A nanobody against a Trueperella F-box protein

The starting design was a 112-residue nanobody that sat against a helical patch of its target, an F-box protein from Trueperella, using its three CDR loops and part of its framework. All structures and outcomes described here were computational predictions, and none was checked by experiment. Residues are numbered sequentially along each chain, not by an antibody scheme.

Target sequence: MATRSEILQAIRELAFLDPTSLLKAAQTSADWLTAAWDDVLPKDATMAEIISAGRTLHAEHPSWEIRAGDVAHQIRVSRREKEDAKRRQAGYYSTLPPESRDGCVPMPAGWKQDLLNKINRKENSNE

Starting design: EVQLVESGGGLVQAGGSLRLSCVASGIDISNDLIAWYRQPPGNERDWVATIKDDGTRYADSVKGRFTVSRDNAKNTLYLQMNSLEPEDTATYYCWDFKTLIWGQGTLVTVSS

Predicted starting complex, target first:
Amino acid sequence: MATRSEILQAIRELAFLDPTSLLKAAQTSADWLTAAWDDVLPKDATMAEIISAGRTLHAEHPSWEIRAGDVAHQIRVSRREKEDAKRRQAGYYSTLPPESRDGCVPMPAGWKQDLLNKINRKENSNE
Amino acid sequence: EVQLVESGGGLVQAGGSLRLSCVASGIDISNDLIAWYRQPPGNERDWVATIKDDGTRYADSVKGRFTVSRDNAKNTLYLQMNSLEPEDTATYYCWDFKTLIWGQGTLVTVSS
């Protein structure tokens, strides 16, 4: 859970991106602003998550004000994406041939190499 | 006592250049968010530029013409203002995020 001091530090990082609204709000009352964000953010949000969420929002919507409610929502979205990535990695192992998992039916020869070739081709084109 | 003192303002013709200074005392401005603002006559203060330890950002109206920099040894923030236009006429202030302190301002007048 981010402390009030950590929330203020996150606001400072995000105010760098939103000088017309968030930075201006901090100039009026940093303590009030920090408390308002603390009330809206997920209870277990970390400083890193708050900063990352605010940066993602700004990258996708450069003209938007960076608001605590939108940051809170983006944290939940980012957590879901991370969990989805973990499930896809686990699902990759689930798509391995049955014999590689004590399986029942062997896969055709070369299917692993075909997958690896696709991955390698992608990496070479992205270099 | 924490203070920010701006200097370097004056009268300059359009197309000219000025360098403003903001000298901090009572606080170390390295690794803090420091910003330049300006207040045109009869208007609200407008954001101009910000420096933070890993970058700089500028208002669209000054991009490519103004450069903010910091000399940590002198505890001083600079605003290099090039290709000045009459619309840049304003009192220029520096502001520190950590302390919420404004400087007193320095007047820049750009004549056509």
């Amino acid at each position: 859970m981010a402390t009030r001091s950590e929330i203020l530090q996150a606001i400072r990082e995000l105010a760098f991106l939103d000088p017309t609204s968030l930075l201006k709000a901090a100039q009026t009352s940093a303590d009030w602003l920090t408390a308002a964000w603390d009330d809206v953010l997920p209870k277990d949000a970390t400083m890193a998550e708050i900063i990352s969420a605010g940066r993602t929002l700004h990258a996708e919507h450069p003209s938007w004000e960076i608001r605590a409610g939108d940051v809170a929502h983006q944290i939940r979205v980012s957590r879901r994406e991370k969990e989805d990535a973990k499930r896809r990695q686990a699902g990759y192992y689930s798509t391995l041939p049955p014999e590689s998992r004590d399986g029942c039916v062997p896969m055709p020869a070369g299917w692993k190499q075909d997958l690896l070739n696709k991955i390698n081709r992608k990496e070479n084109s992205n270099e | 006592e924490v203070q920010l003192v701006e200097s370097g303002g004056g009268l300059v013709q359009a197309g000219g250049s000025l360098r403003l200074s903001c000298v901090a005392s009572g606080i170390d401005i390295s690794n803090d968010l420091i910003a330049w603002y300006r207040q045109p006559p009869g208007n609200e203060r407008d954001w101009v530029a910000t420096i933070k330890d890993d970058g700089t950002r500028y208002a669209d109206s000054v991009k490519g013409r103004f450069t903010v920099s910091r000399d940590n040894a002198k505890n001083t923030l600079y605003l290099q203002m090039n290709s000045l236009e009459p619309e840049d006429t304003a009192t220029y202030y520096c502001w520190d995020f950590k302390t919420l302190i404004w400087g007193q301002g320095t007047l820049v007048t750009v004549s056509s």

The binder's L33 in CDR1 lay against target R12, F16 and L23, and its F97 in CDR3 against target L8, R12, L23 and A26. From CDR2, T50, K52 and R57 gathered around target F16. Salt bridges joined binder D32 to target R12 and binder K52 to target E13. Farther along, binder Y37, W95 and W102 met target Q27, while binder W47 rested on target P19 and binder L100 on target A30. Each variant was made by mutating the parent, the best binder up to that point.

Benchmarked against the starting design, the L33→Y variant ranked far lower for predicted binding. The leucine had fitted among target R12, F16 and L23, whereas the variant could not be placed reliably on the target. One possible reason is that tyrosine brought a hydroxyl into a largely nonpolar site with no partner for it.

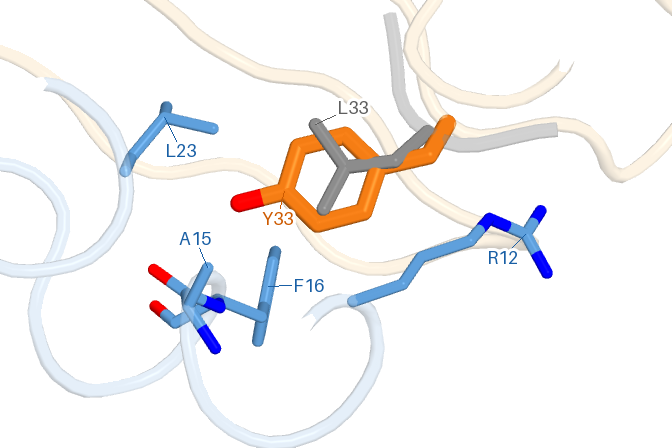
Binder L33→Y beside target R12, A15, F16 and L23, with the old side chain in gray, the new one in orange and the target's residues in blue. Only one of the repeated predictions is pictured each time, with dashes for its possible hydrogen bonds; the text counts only contacts that most of the models share.

The T50→W variant was predicted to bind much less tightly than the parent. The small threonine had touched target F16, and with tryptophan no dependable arrangement of the complex emerged. The indole was probably too bulky for the space beside that ring.

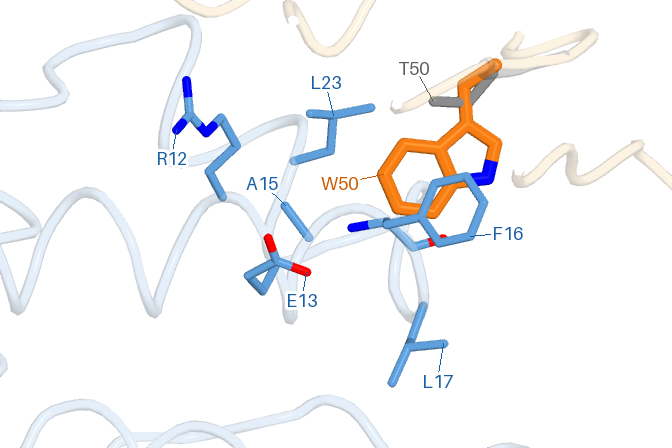
Binder T50→W, overlaid on the parent's pose, near target A15, F16, L17 and L23.

The pair K52→I/L100→P appeared strongly unfavorable to modelled binding. It removed the lysine that paired with target E13 and leaned on target F16, and put a backbone-restricting proline where CDR3 met target A30. The binder's position became uncertain, and either mutation could have been responsible.

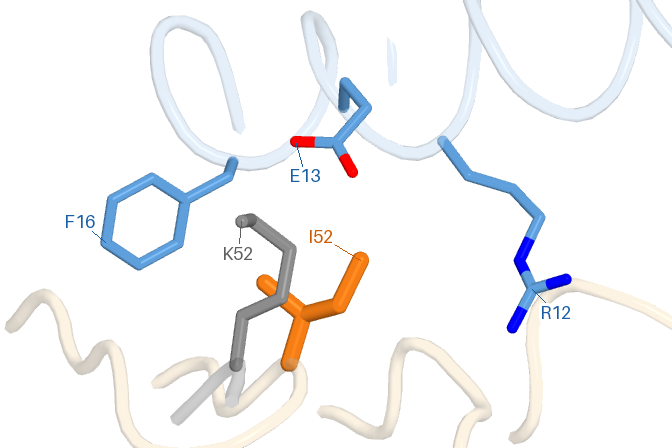
Binder K52→I beside target R12, E13 and F16.

With L33→H/F97→R, the binder was expected to grip the target far more loosely than the parent did. Both original side chains had offered nonpolar surface to target R12 and L23, and the variant found no convincing fit. Burying polar groups there, including a positive charge near the target's arginine, was plausibly costly.

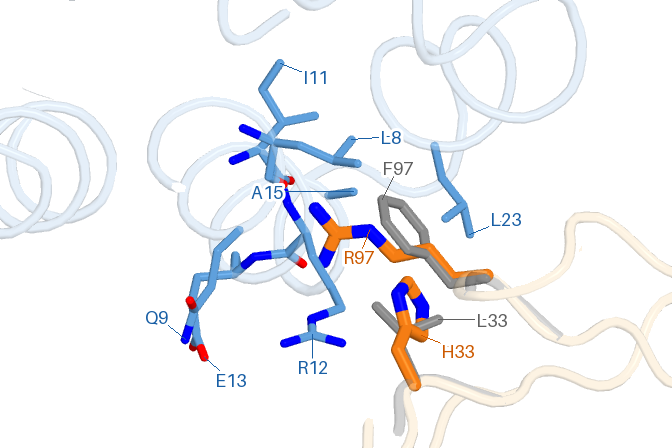
Binder L33→H/F97→R, overlaid on the parent's pose, with target L8, R12, A15 and L23.

Variant L100→M behaved as an improved binder in the calculations and became the new parent. Methionine lay against target A30 just as leucine had, so the contacts did not explain the gain. Its flexible, unbranched chain may have settled more easily over the small alanine.

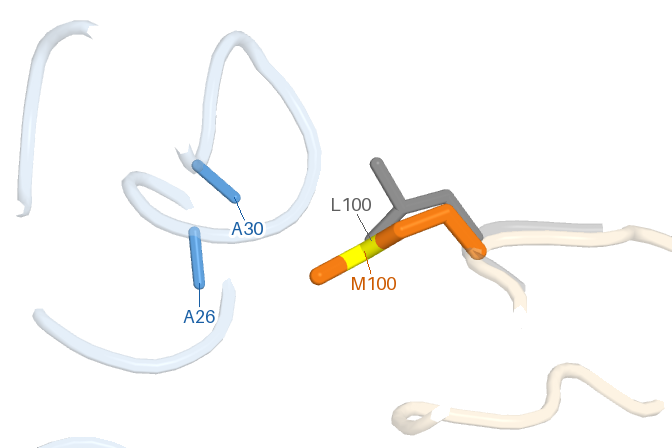
Binder L100→M beside target A26 and A30.

The predicted binding of L33→F/K98→D far outperformed that of the parent. Phenylalanine kept the leucine's contacts with target R12, F16 and L23 and also reached target A15. In CDR3, where lysine had made no lasting contact, aspartate formed a salt bridge with target R12. That arginine gave up its bridge to binder D32 and a backbone hydrogen bond with binder N31. Fuller packing and better charge pairing could both have helped, though this variant alone could not separate them. Both mutations were carried forward.

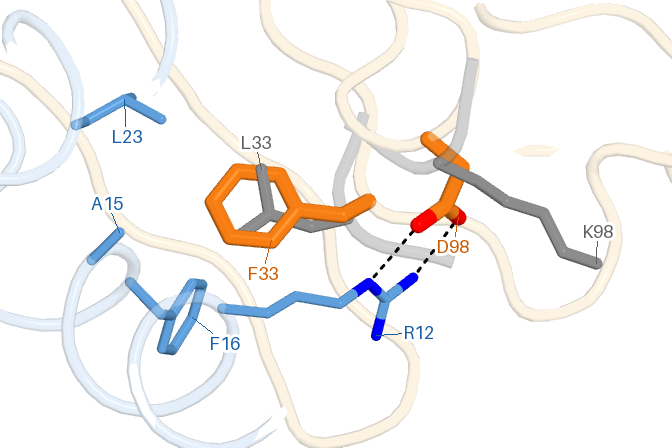
Binder L33→F/K98→D with target R12, A15, F16 and L23.

Compared with this new parent, K52→Q/R57→S ranked much lower for computed binding. Binder K52 had bridged to target E13, despite lying near the like charge of target R12. Binder R57 had lain across target F16 and L17 and hydrogen-bonded to the backbone of F16. The variant had no well-defined placement, perhaps because shorter, neutral side chains could supply neither the charge nor the reach.

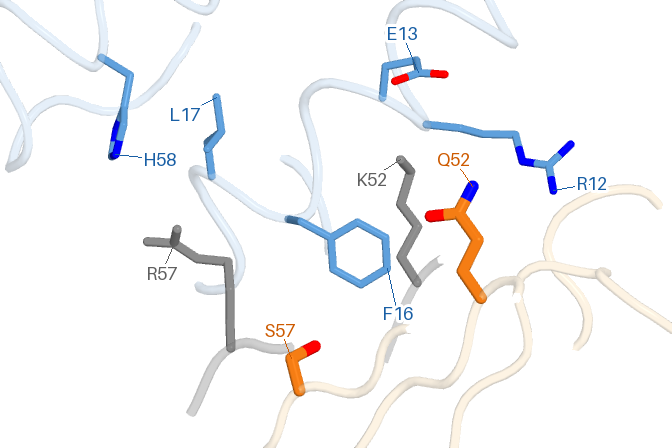
Binder K52→Q/R57→S with target R12, E13, F16, L17 and H58.

The T56→W variant was modelled to bind about as tightly as the parent and was not kept. Threonine and tryptophan alike only grazed target F16, suggesting that this CDR2 position offered little to pack against. Elsewhere, binder D32 regained its salt bridge with target R12, while binder D53 came near the like charge of target E13.

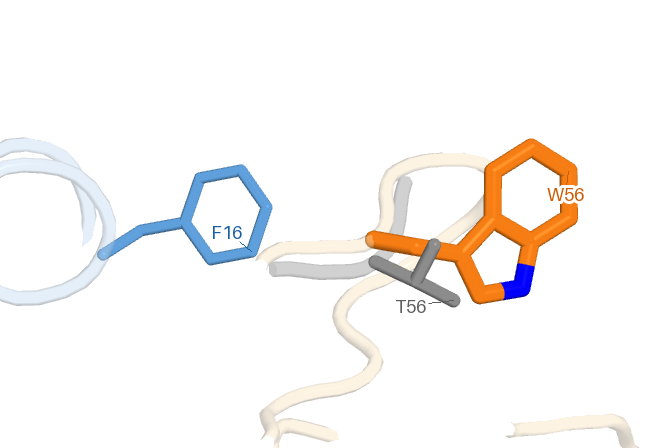
Binder T56→W beside target F16.

The reversion F33→L seemed unfavorable to predicted binding. Leucine still touched target R12 and F16 but lacked the ring's contacts with target A15 and L23. Binder N31 recovered its backbone hydrogen bond with target R12, and binder D98 packed against that arginine, apparently without making up the difference. Because D98 stayed in place, this variant isolated a benefit of phenylalanine, which was retained.

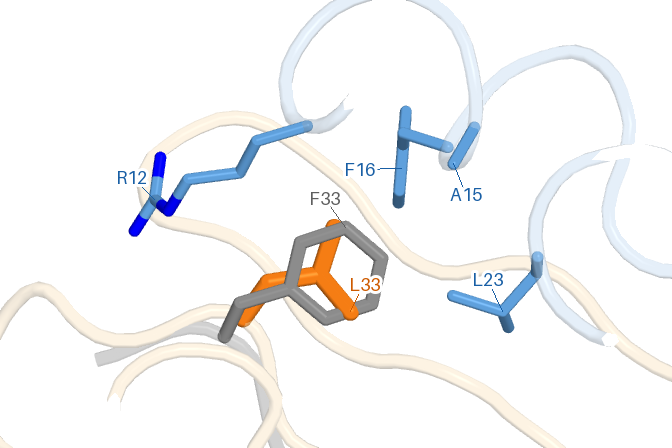
Binder F33→L among target R12, A15, F16 and L23.

Once T50→S/F97→I was made, the binder was expected to hold the target much more loosely than the parent did. Serine removed a methyl group next to target F16, and isoleucine replaced the ring that had spanned target L8, R12, L23 and A26. No reliable complex was obtained. Lost nonpolar surface was a likely cause, at either position or both.

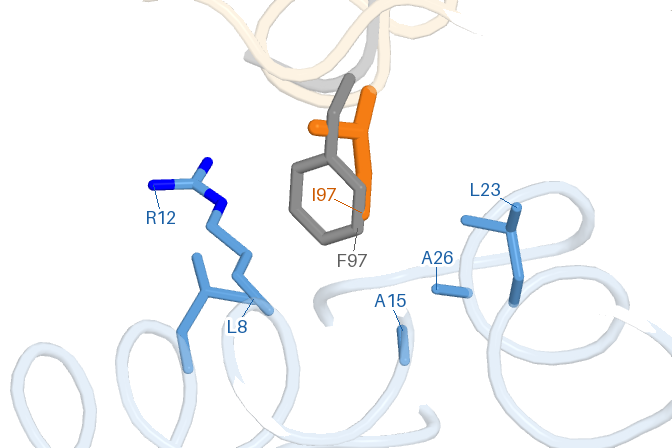
Binder F97→I among target L8, R12, A15, L23 and A26.

Variant F97→D behaved as a severely compromised binder in the model, with no settled position on the target. An acid might have seemed a fair partner for nearby target R12, but the phenylalanine had also covered target L8, L23 and A26. This single mutation suggested that the site needed hydrophobic bulk and could not easily bury a carboxylate.

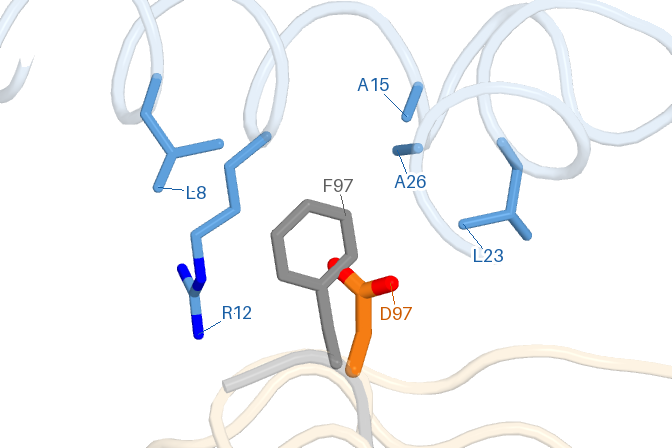
Binder F97→D, overlaid on the parent's pose, with target L8, R12, L23 and A26.

The computed binding of F33→H/F97→I fell far short of the parent's. Both phenyl rings around target R12 and L23 were replaced, one by a smaller polar ring and the other by a branched aliphatic chain, and the binding geometry became uncertain. Isoleucine at binder position 97 again came with another mutation, so its own cost remained unknown.

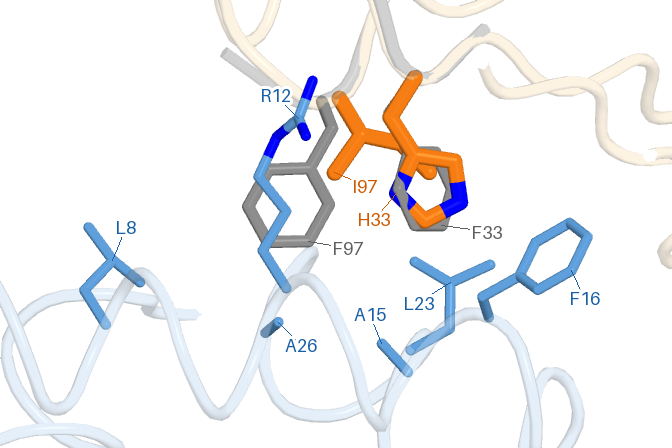
Binder F33→H/F97→I, overlaid on the parent's pose, with target L8, R12, F16, L23 and A26.

Set against the parent, D32→T/D98→R ranked far lower for predicted binding. Binder position 32 only brushed target R12 before and after, whereas position 98 lost its salt bridge to that arginine and made no steady contact in return. The charge reversal was therefore the likelier cause, although it was not tested alone.

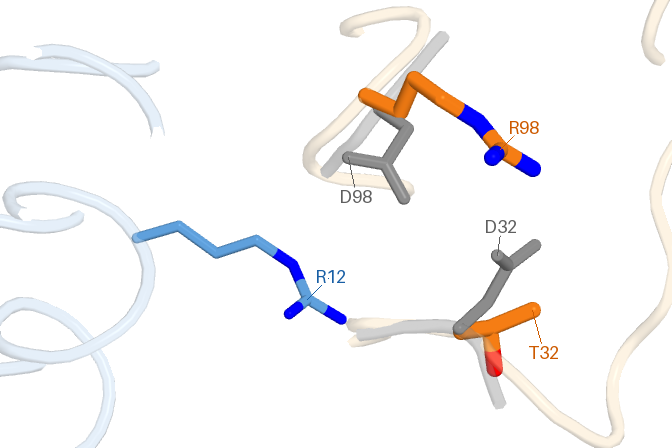
Binder D32→T/D98→R beside target R12.

The T50→W mutation, now made in the parent carrying F33, D98 and M100, gave a complex predicted to be much less tight. As before, exchanging the threonine next to target F16 for an indole left no credible fit. The gains elsewhere had apparently not made room for so large a side chain.

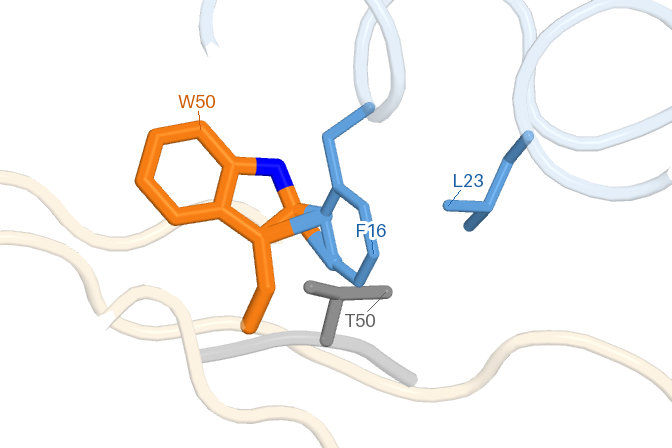
Binder T50→W beside target F16 and L23.

Placed in the parent, F33→D appeared highly unfavorable to computed binding. The ring had packed against target R12, A15, F16 and L23, and the aspartate variant could not be positioned with confidence. As at binder position 97, a neighboring target arginine did not seem to compensate for putting a charge on nonpolar surface.

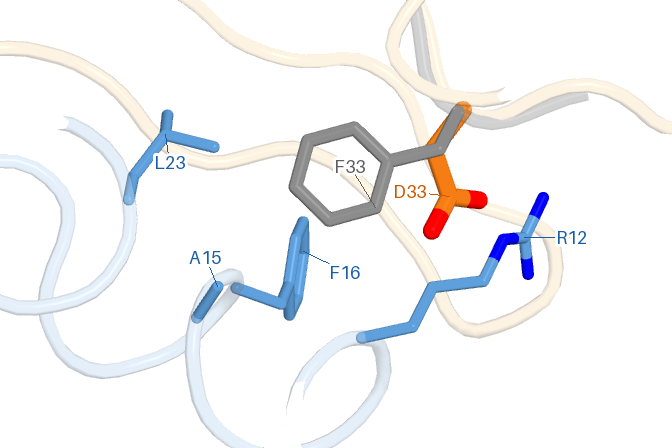
Binder F33→D, overlaid on the parent's pose, with target R12, A15, F16 and L23.

With I34→L/T50→I, the binder was expected to grip the target more tightly than the parent did. Isoleucine, branched like threonine but nonpolar and a little longer, kept the contact with target F16 and extended to target P19. Binder position 34 made no sustained contact in either form, though an indirect contribution could not be excluded. Binder W47 also gained a hydrogen bond to target T20, and binder N31 a backbone hydrogen bond with target R12. Better filling of the space between F16 and P19 on the target was a reasonable explanation, and both mutations passed into the parent.

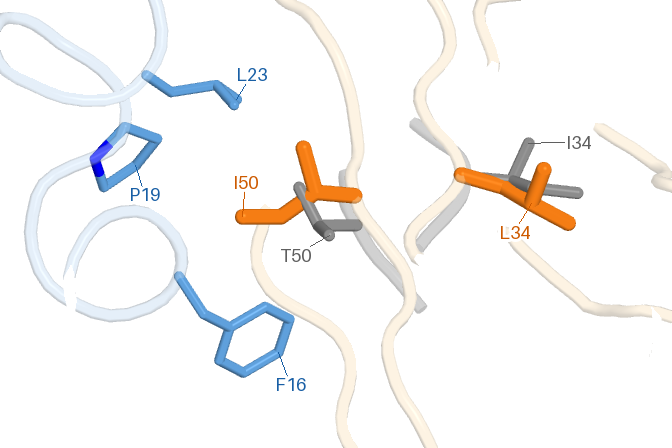
Binder I34→L/T50→I with target F16, P19 and L23.

Variant F33→W/R57→F behaved as a much poorer binder in the predictions and had no clear resting place on the target. Tryptophan may have overfilled the site that phenylalanine occupied among target R12, A15, F16 and L23. At binder position 57, a phenyl ring could not reproduce the arginine's hydrogen bond to the backbone of target F16. Either change might have sufficed.

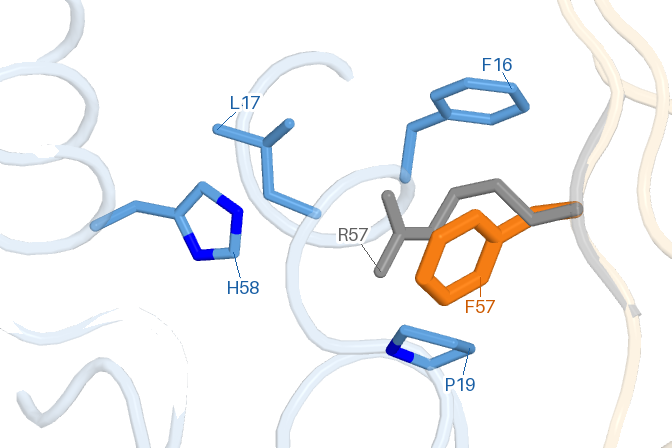
Binder R57→F with target F16, L17, P19 and H58.

In modelled binding, R57→T/F97→Y greatly underperformed the parent, and no trustworthy arrangement was found. Threonine was probably too short to reach target F16 and L17 as arginine had, while tyrosine added a hydroxyl to the ring facing target L8, L23 and A26. The two effects could not be told apart, and the parent stood.

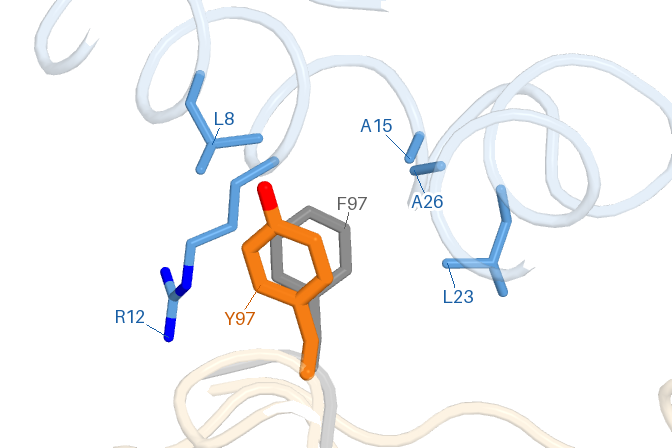
Binder F97→Y among target L8, R12, A15, L23 and A26.

The best design overall carried L33→F/I34→L/T50→I/K98→D/L100→M. It ranked far above the starting design for predicted binding, and its interface was modelled with confidence.

Final design: EVQLVESGGGLVQAGGSLRLSCVASGIDISNDFLAWYRQPPGNERDWVAIIKDDGTRYADSVKGRFTVSRDNAKNTLYLQMNSLEPEDTATYYCWDFDTMIWGQGTLVTVSS

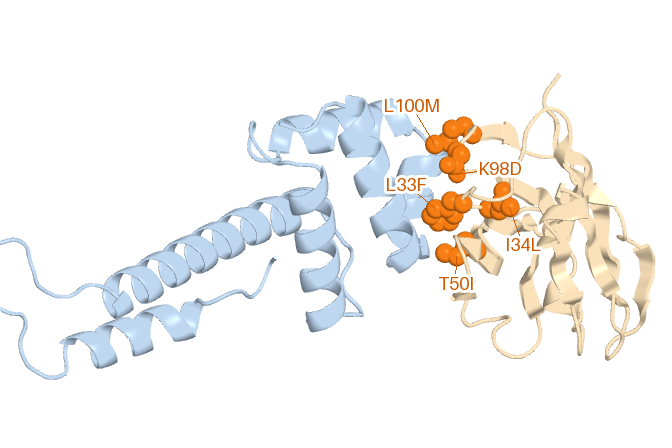
The whole final complex, with the target in pale blue, the binder in pale orange and the side chains that differ from the start as orange spheres.

The predictions favored a binder that covered the target's nonpolar patch of L8, A15, F16, L23 and A26 with phenylalanines at binder positions 33 and 97. They also favored a compact hydrophobic residue at binder position 50, against target F16 and P19, although isoleucine there was tested only together with L34. Around this core, the preferred binder had an acid at 98 for target R12, a lysine at 52 for target E13 and an arginine at 57 for the backbone of target F16, each judged from contacts and paired mutations. Methionine was preferred to leucine at binder position 100, though it was not among the final contacts. Binder E44 paired with target K24, W47 met target P19 and T20, and W95 and W102 lay on target Q27, but these positions were never varied.

The predictions argued against polar or charged replacements for the binder's two central rings and against tryptophan at its position 50. Less directly, they also disfavored tryptophan at binder position 33, a positive charge at 98, and the loss of the long basic side chains at 52 and 57. What they favored was a closely fitted hydrophobic center with complementary charges at its rim.